# Nanobody mutations against a STAS-like domain-containing protein

The target is a STAS-like domain-containing protein from Pasteurellaceae.

Target sequence: MNTIIVEDLIGSQIAVSMPLGDKLHEKIIESFSSQEMVELNFINIDTYATPFFNASIGRLLKDYSIIELQEKLKFTNISEGGRNLLNRVIANAIEFYKNPDEIKKYVNELGEV

Starting nanobody, numbered sequentially along its chain: QVQLQESGGGLVQPGGSLRLSCAASGFTFNTIWMSWVRQAPGEGREWVSSIMISGGSTYYADSVKGRFTIARDNVKNTLYLLMDSLKSDDTAVYYCARVFELNVKKFSWGQGTQVTVSS

In silico complex, binder last:
Amino acid sequence: MNTIIVEDLIGSQIAVSMPLGDKLHEKIIESFSSQEMVELNFINIDTYATPFFNASIGRLLKDYSIIELQEKLKFTNISEGGRNLLNRVIANAIEFYKNPDEIKKYVNELGEV
Amino acid sequence: QVQLQESGGGLVQPGGSLRLSCAASGFTFNTIWMSWVRQAPGEGREWVSSIMISGGSTYYADSVKGRFTIARDNVKNTLYLLMDSLKSDDTAVYYCARVFELNVKKFSWGQGTQVTVSS
């Protein structure tokens, strides 16, 4: 498992901009090529905003399935506010990038236990 | 602590209607994609319907499309399933489920509410 300390990568406690989100996005994709799972560690991040999460995480849904991302990504030390924002970003990204058939397939597969 | 509590099930005749409710607490409801799933006796769980965080996009299994309506009230933190034209094949325990959770690979769902369609 590869761990990305987000503050170290972006050089800031303020994770609000698209360019900083792009930095994280590129590092995630690089790590996916060599690792089964990637941990995103948000220790010391004070502030989050939608442009950062859209660019870093939401955009992954363009090229990766929902199940792939759930298996490959782990989020640690994210605040309750950051978690709520990220959940909203991911839900909106699924709606934006995935067609209805992909969404139905995903929910069918997760509903089976 | 996350809680999902389904209600509104019961015994109805074929062609009847029911409204299921799911009261949610312990998480920020308006940031979570929600679903209904059902499980008939001796069967696996079957996805029924999903609704996105704003309520603007809804999705249905082919077996219920046109008969069931999913809705959410983000002020009351409640998910609904309006079931019309019920058939015997709709008999199942119905569960409210959170579809996507960070670091969780499976649905989290409540205890369920029994729907029985019988003449």

All structures and binding outcomes here are computed predictions, and none comes from an assay.

## I32Y

Problem: In the binder's CDR1, Ile32 rests against target Asn87. How does I32Y change binding?

Solution: It greatly boosts predicted binding, and this design becomes the running best. Tyr32 keeps the contact with target Asn87 and adds a hydrogen bond, while binder Glu101 gains a salt bridge to target Arg83. Tyrosine probably suits this polar amide because it offers both a packing surface and a hydroxyl.

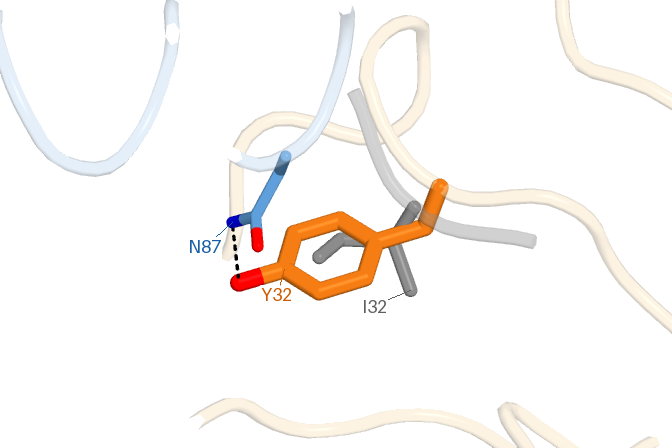
I32Y beside target Asn87, with the old side chain gray, the new one orange and the target's residues blue. In every panel, a dashed line is a polar contact in that particular model; only those that persist from model to model count as bonds in the text.

## T28N+N30Q+V99F

Problem: Binder Thr28 and Asn30 in CDR1 hydrogen-bond to target Asn84 and Arg88, respectively. In CDR3, Val99 meets target Tyr106 and Val107. Is there any binding benefit from T28N+N30Q+V99F?

Solution: None. The set is a large predicted liability. The binder cannot be placed reliably, so there are no contacts to explain the loss. Phenylalanine may be too bulky at position 99, but any of the three mutations could be responsible.

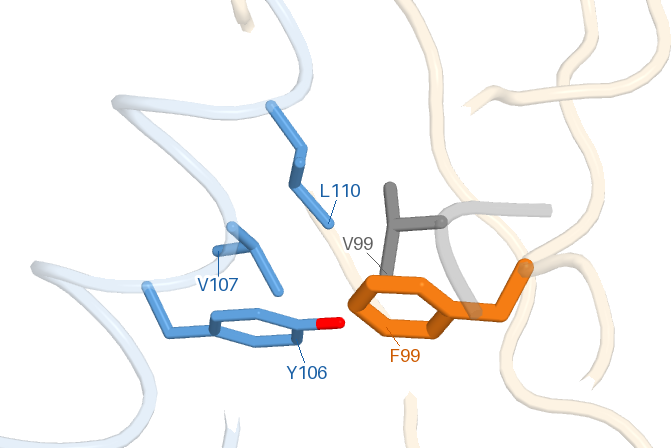
V99F with target Tyr106, Val107 and Leu110.

## K106R

Problem: Binder Lys106 in CDR3 only grazes target Leu110. Would you keep K106R or drop it?

Solution: Either way, predicted binding hardly shifts, and the running best retains lysine. Arg106 makes the same faint contact, so this exchange of positive side chains probably lies too near the edge of the interface to matter.

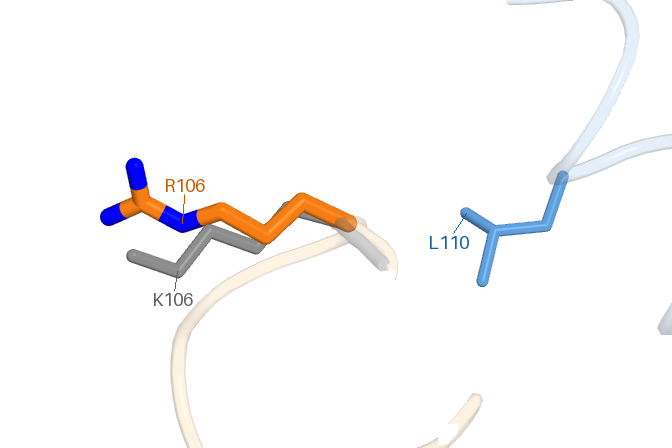
K106R with target Leu110.

## S57Y

Problem: Binder Ser57 in CDR2 touches target Glu95 and hydrogen-bonds to it. Does S57Y give the target a stronger partner than the running best?

Solution: No, a much weaker one is predicted. Tyr57 still lies against target Glu95, but the hydrogen bond is gone. Serine likely holds its hydroxyl at a suitable distance from the carboxylate, which the longer tyrosine overshoots.

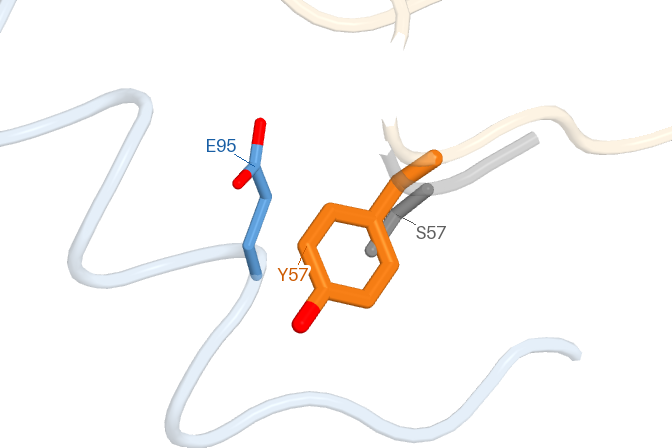
S57Y with target Glu95.

## F100A

Problem: Binder Phe100 in CDR3 nestles against target Ile66, Gln70 and Ile90. What does F100A do to binding?

Solution: It sharply erodes predicted binding. Ala100 merely brushes target Asn87 and Tyr106, and neighboring binder Val99 loses its backbone hydrogen bond to target Tyr106. A methyl group probably cannot fill the largely hydrophobic space that the ring occupies.

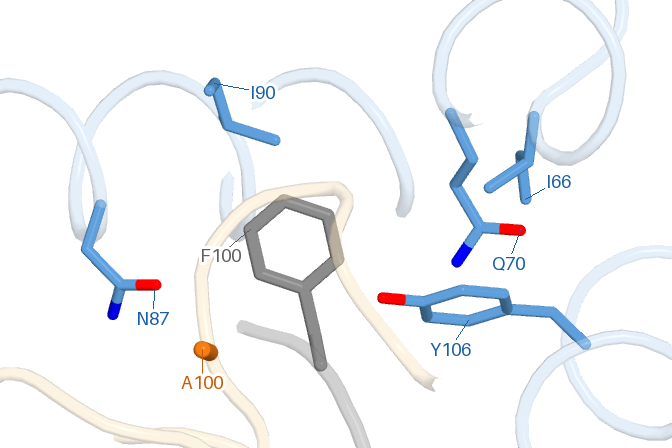
F100A with target Ile66, Gln70, Asn87, Ile90 and Tyr106.

## W33M

Problem: Binder Trp33 in CDR1 spans target Ala91, Ile94, Ile103, Tyr106 and Val107. Does W33M bring any binding benefit?

Solution: None. It is a predicted liability. Of those target residues, Met33 reaches only Tyr106. Methionine is also hydrophobic, but its slender, flexible chain seems a poor substitute for a broad indole on this helical surface.

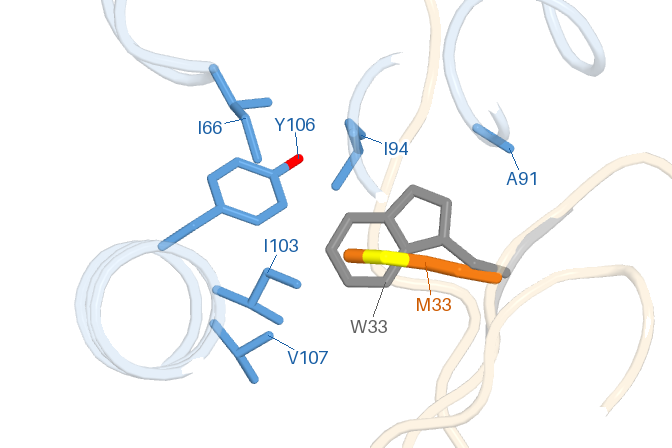
W33M with target Ala91, Ile94, Ile103, Tyr106 and Val107.

## N103G+K106F+F107L

Problem: In the binder's CDR3, Asn103 touches target Lys74 and Phe75 and hydrogen-bonds to the latter's backbone. Binder Lys106 skims target Leu110, and binder Phe107 covers target Val107, Leu110 and Gly111. Would you keep N103G+K106F+F107L or drop it?

Solution: Drop it; predicted binding suffers badly. Gly103 loses the hydrogen bond, Phe106 finds no lasting contact, and Leu107 meets only target Leu110. Glycine may loosen the loop's hold on the target strand, though its effect cannot be separated from the others.

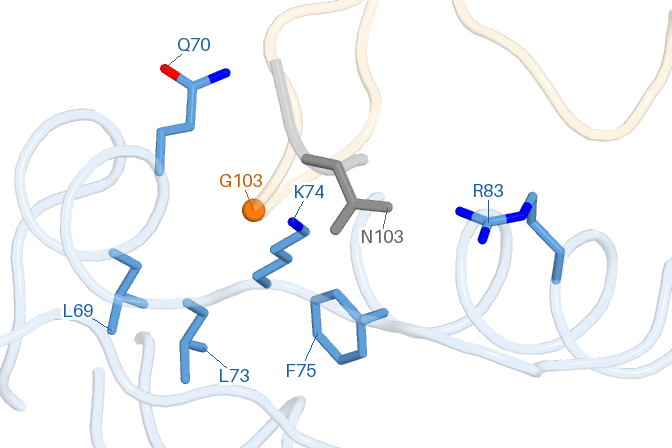
N103G with target Gln70, Leu73, Lys74 and Phe75.

## I53Q+Y59D+F107V

Problem: In the binder's CDR2, Ile53 contacts target Arg88 and Ala91, and Tyr59 contacts target Pro100 and Ile103. Binder Phe107 lies over target Val107, Leu110 and Gly111. Does I53Q+Y59D+F107V make a stronger partner than the running best?

Solution: No, a weaker one is expected. Gln53 gains a hydrogen bond to target Asn92, and binder Val107 touches target Tyr106 and Leu110. Asp59 gives up the ring's packing and puts a negative charge near target Asp101. Repulsion is a plausible contributor, but Y59D is not tested alone.

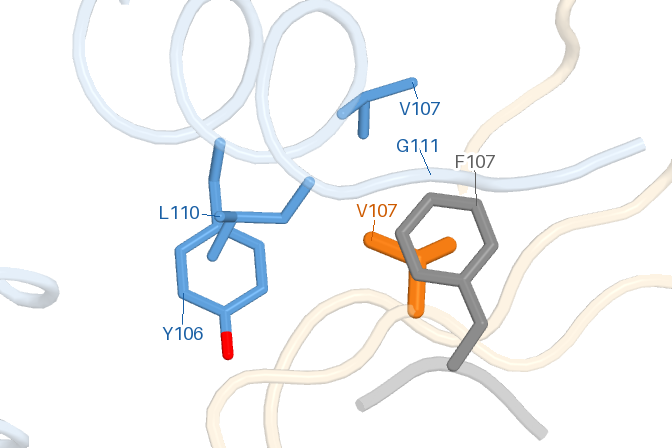
F107V with target Tyr106, Val107, Leu110 and Gly111.

## Y59F

Problem: Binder Tyr59 leans on target Pro100 and Ile103. How does Y59F change binding?

Solution: It leaves predicted binding about as it is, and tyrosine stays. Phe59 keeps both contacts, which suggests that the ring does the work on this nonpolar patch and the hydroxyl adds little.

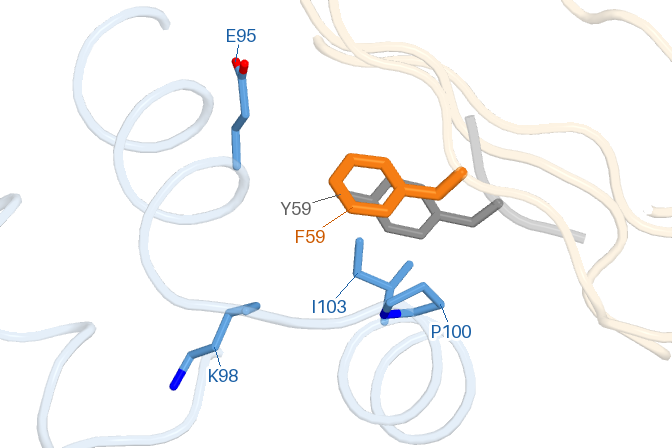
Y59F with target Glu95, Lys98, Pro100 and Ile103.

## S54L+N103D+F107W

Problem: Binder Ser54 in CDR2 has no stable contact, Asn103 bonds to the backbone of target Phe75, and binder Phe107 meets target Val107, Leu110 and Gly111. Is there any benefit from S54L+N103D+F107W?

Solution: None. Together they are a major predicted liability. No dependable binding arrangement emerges, leaving the cause open. Aspartate lacks asparagine's side-chain hydrogen-bond donor, and tryptophan needs extra room, so either might contribute.

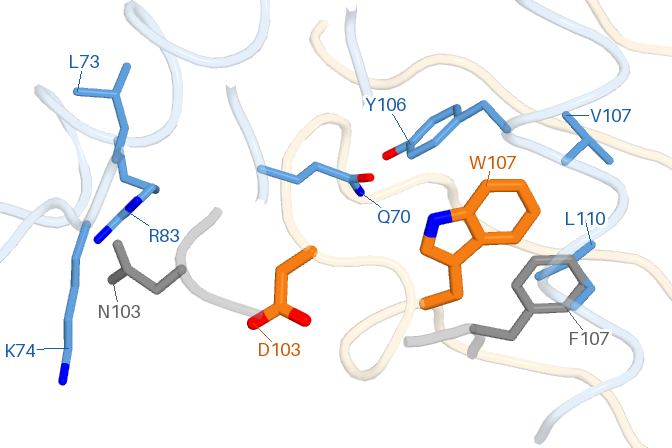
F107W and N103D with target Gln70, Lys74, Arg83, Tyr106, Val107 and Leu110.

## K105Q

Problem: Binder Lys105 in CDR3 runs along target Ile67, Gln70 and Leu110 and forms a salt bridge with target Glu71. Would you keep K105Q or drop it?

Solution: Drop it; computed binding falls steeply. Gln105 makes only glancing contact with target Gln70 and Glu71. A neutral amide cannot form the salt bridge, which probably also holds lysine's hydrocarbon stem against the helix.

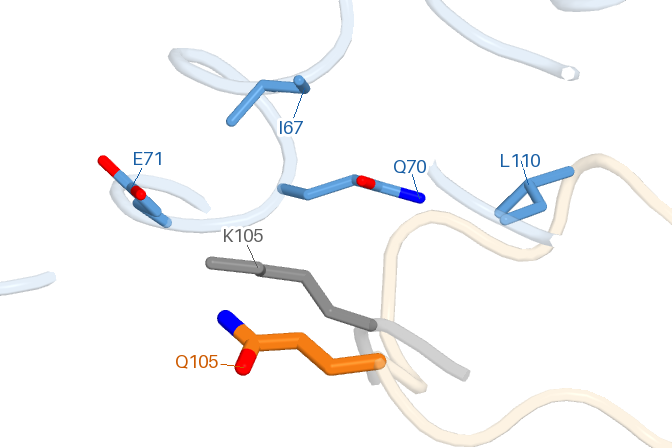
K105Q with target Ile67, Gln70, Glu71 and Leu110.

## V99I+N103F+F107L

Problem: Binder Val99 touches target Tyr106 and Val107, and binder Asn103 sits against target Lys74 and Phe75. Binder Phe107 covers target Val107, Leu110 and Gly111. Does V99I+N103F+F107L give the target a stronger partner?

Solution: Yes, a stronger one is predicted, and all three mutations join I32Y in the running best. Ile99 keeps valine's packing partners, and Leu107 meets target Tyr106 and Leu110. Phe103 trades a hydrogen bond for packing against target Phe75, Arg83 and Leu86. Farther away, binder Asn30 and Trp33 gain hydrogen bonds to target Arg88 and the backbone of target Ala91. The interface may settle more favorably overall, but this design cannot credit any single mutation.

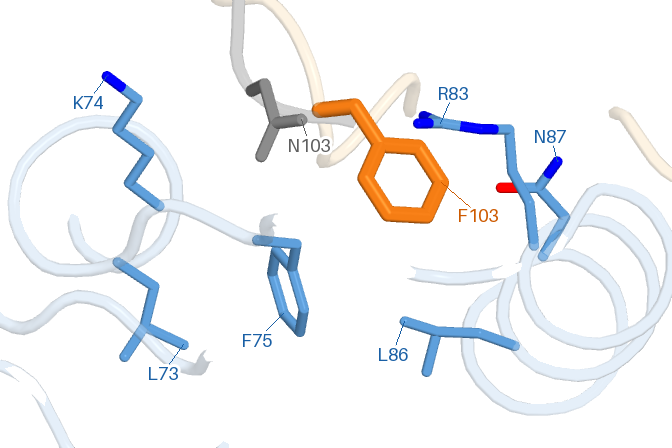
N103F with target Lys74, Phe75, Arg83 and Leu86.

## Y59K+L102F+L107W

Problem: Binder Tyr59 contacts target Pro100 and Ile103. In CDR3, Leu102 sits among target Leu69, Gln70, Phe75 and Ile90, and binder Leu107 meets target Tyr106 and Leu110. How does Y59K+L102F+L107W affect binding?

Solution: It severely erodes predicted binding. Phe102 and Trp107 keep their predecessors' contacts and add more, but Lys59 loses target Pro100. Binder Asn30 and Tyr32 also lose hydrogen bonds to target Arg88 and Asn87. The larger rings may gain local contact at the expense of CDR1, although Y59K could also be the cause.

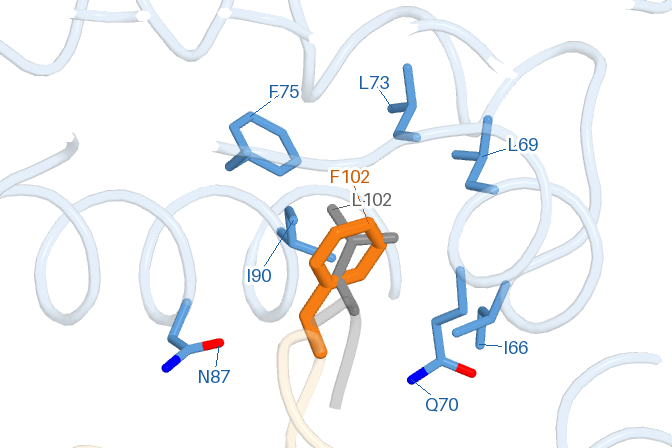
L102F with target Leu69, Gln70, Phe75, Asn87 and Ile90.

## S35I

Problem: Binder Ser35 in CDR1 just reaches target Val107. Does S35I offer any binding benefit?

Solution: None. It is modelled as a liability. Ile35 now presses against target Val107, while binder Ile99 loses its contact with that residue. The added bulk may simply displace a better-placed neighbor.

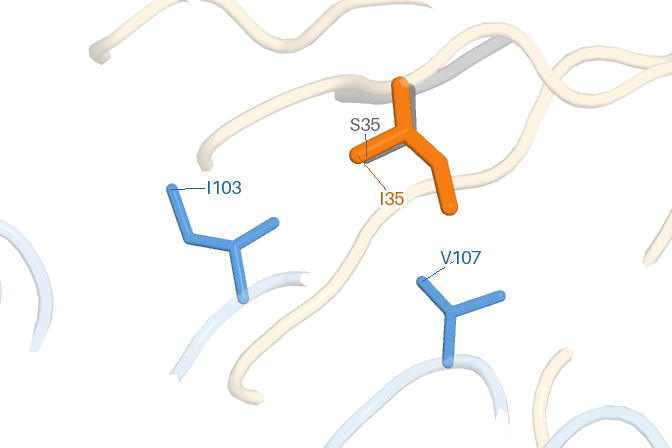
S35I with target Ile103 and Val107.

## F103N

Problem: Binder Phe103 lies against target Phe75, Arg83 and Leu86. Would you keep F103N or drop it?

Solution: Keep it; predicted binding improves, and the running best now carries I32Y+V99I+F107L. Asn103 again touches target Phe75 and hydrogen-bonds to its backbone. This strand apparently prefers a polar partner to a ring. The earlier gain from V99I+N103F+F107L therefore seems to come from V99I, F107L or both, despite N103F.

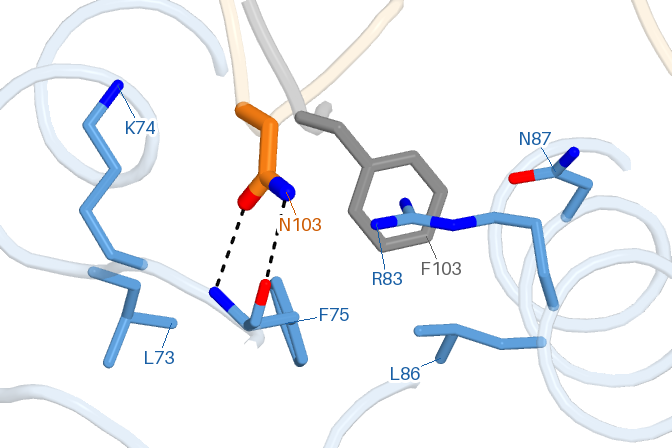
F103N with target Lys74, Phe75, Arg83 and Leu86.

## L107R

Problem: Binder Leu107 now contacts target Tyr106, Val107 and Leu110. Does L107R make a stronger partner than the running best?

Solution: No, a far weaker one is predicted. Arg107 retains only target Leu110, and binder Trp33 and Phe100 both lose touch with target Ile94. A long, charged side chain probably fits this hydrophobic helix face poorly and disturbs the packing nearby.

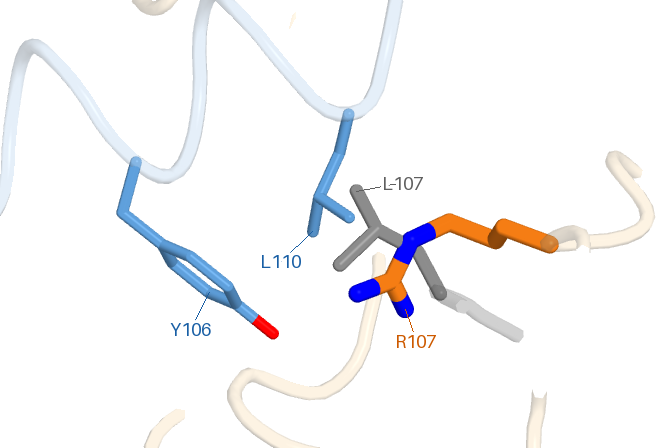
L107R with target Tyr106 and Leu110, showing the old binder superimposed on the new pose.

## E101L

Problem: Binder Glu101 in CDR3 forms a salt bridge with target Arg83 and a backbone hydrogen bond to target Gln70. How does E101L change binding?

Solution: It greatly erodes predicted binding. The binder shifts, with Leu101 settling among target Asn87, Ile90, Ala91, Ile94 and Tyr106. The salt bridge disappears, as does the hydrogen bond from binder Tyr32 to target Asn87. The charge pair likely helps orient the binder, a role that extra hydrophobic contact does not replace.

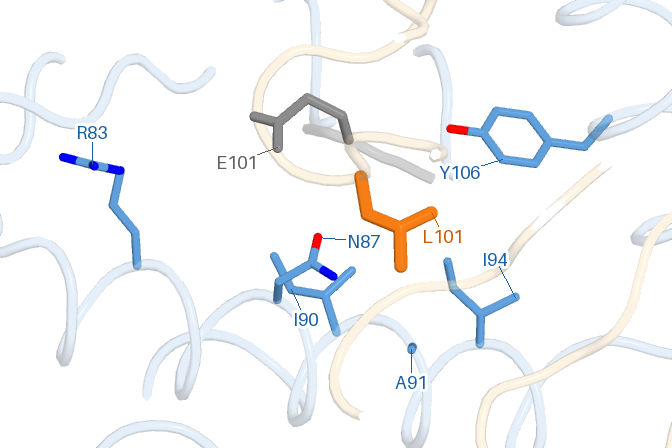
E101L with target Arg83, Asn87, Ile90, Ala91, Ile94 and Tyr106.

## S50R

Problem: Binder Ser50 in CDR2 lightly brushes target Ile103 and Val107. Is there any binding benefit from S50R?

Solution: None. It is a severe predicted liability. The modelled complex is too uncertain to show why, but arginine may force bulk and charge into a tight, nonpolar space.

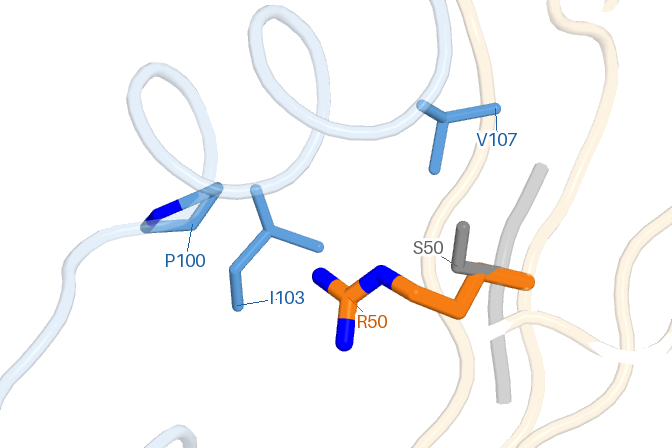
S50R with target Pro100, Ile103 and Val107.

## What this target wants from a binder

The best design overall carries I32Y+V99I+F107L. It is predicted to bind far better than the start, and its interface is modelled with confidence.

Final sequence: QVQLQESGGGLVQPGGSLRLSCAASGFTFNTYWMSWVRQAPGEGREWVSSIMISGGSTYYADSVKGRFTIARDNVKNTLYLLMDSLKSDDTAVYYCARIFELNVKKLSWGQGTQVTVSS

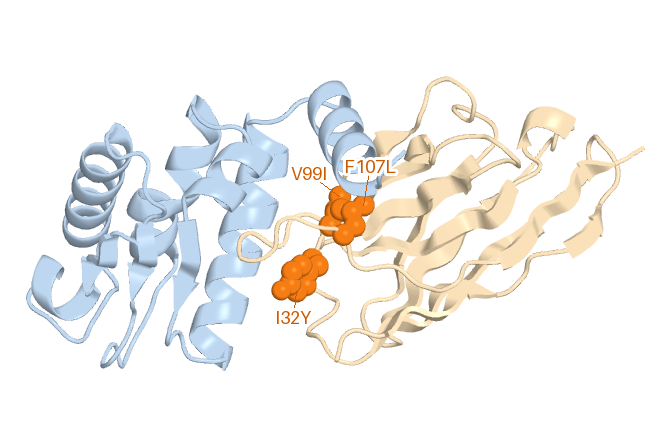
The whole final complex, with the target pale blue, the binder pale orange and the side chains that differ from the start as orange spheres.

The predictions favor hydrophobic coverage of the target's helices. Binder Trp33 and Phe100 supply large rings around target Ile94 and Ile103, and either tyrosine or phenylalanine serves at binder position 59, beside target Pro100. Binder Ile99 and Leu107 are favored as a pair against target Val107.

They also favor well-matched polar partners around that core. Binder Tyr32 hydrogen-bonds to target Asn87, binder Ser57 to target Glu95, and binder Asn103 to the backbone of target Phe75. An acidic side chain at binder position 101 pairs with target Arg83, and a basic one at 105 pairs with target Glu71.

In the binder, the predictions argue against shrinking the rings at 33 and 100, replacing the serines at 35, 50 and 57 with bulky residues, placing arginine at 107, or removing either salt bridge. Added contact at one position can come with losses elsewhere, so each mutation is best judged across the whole interface.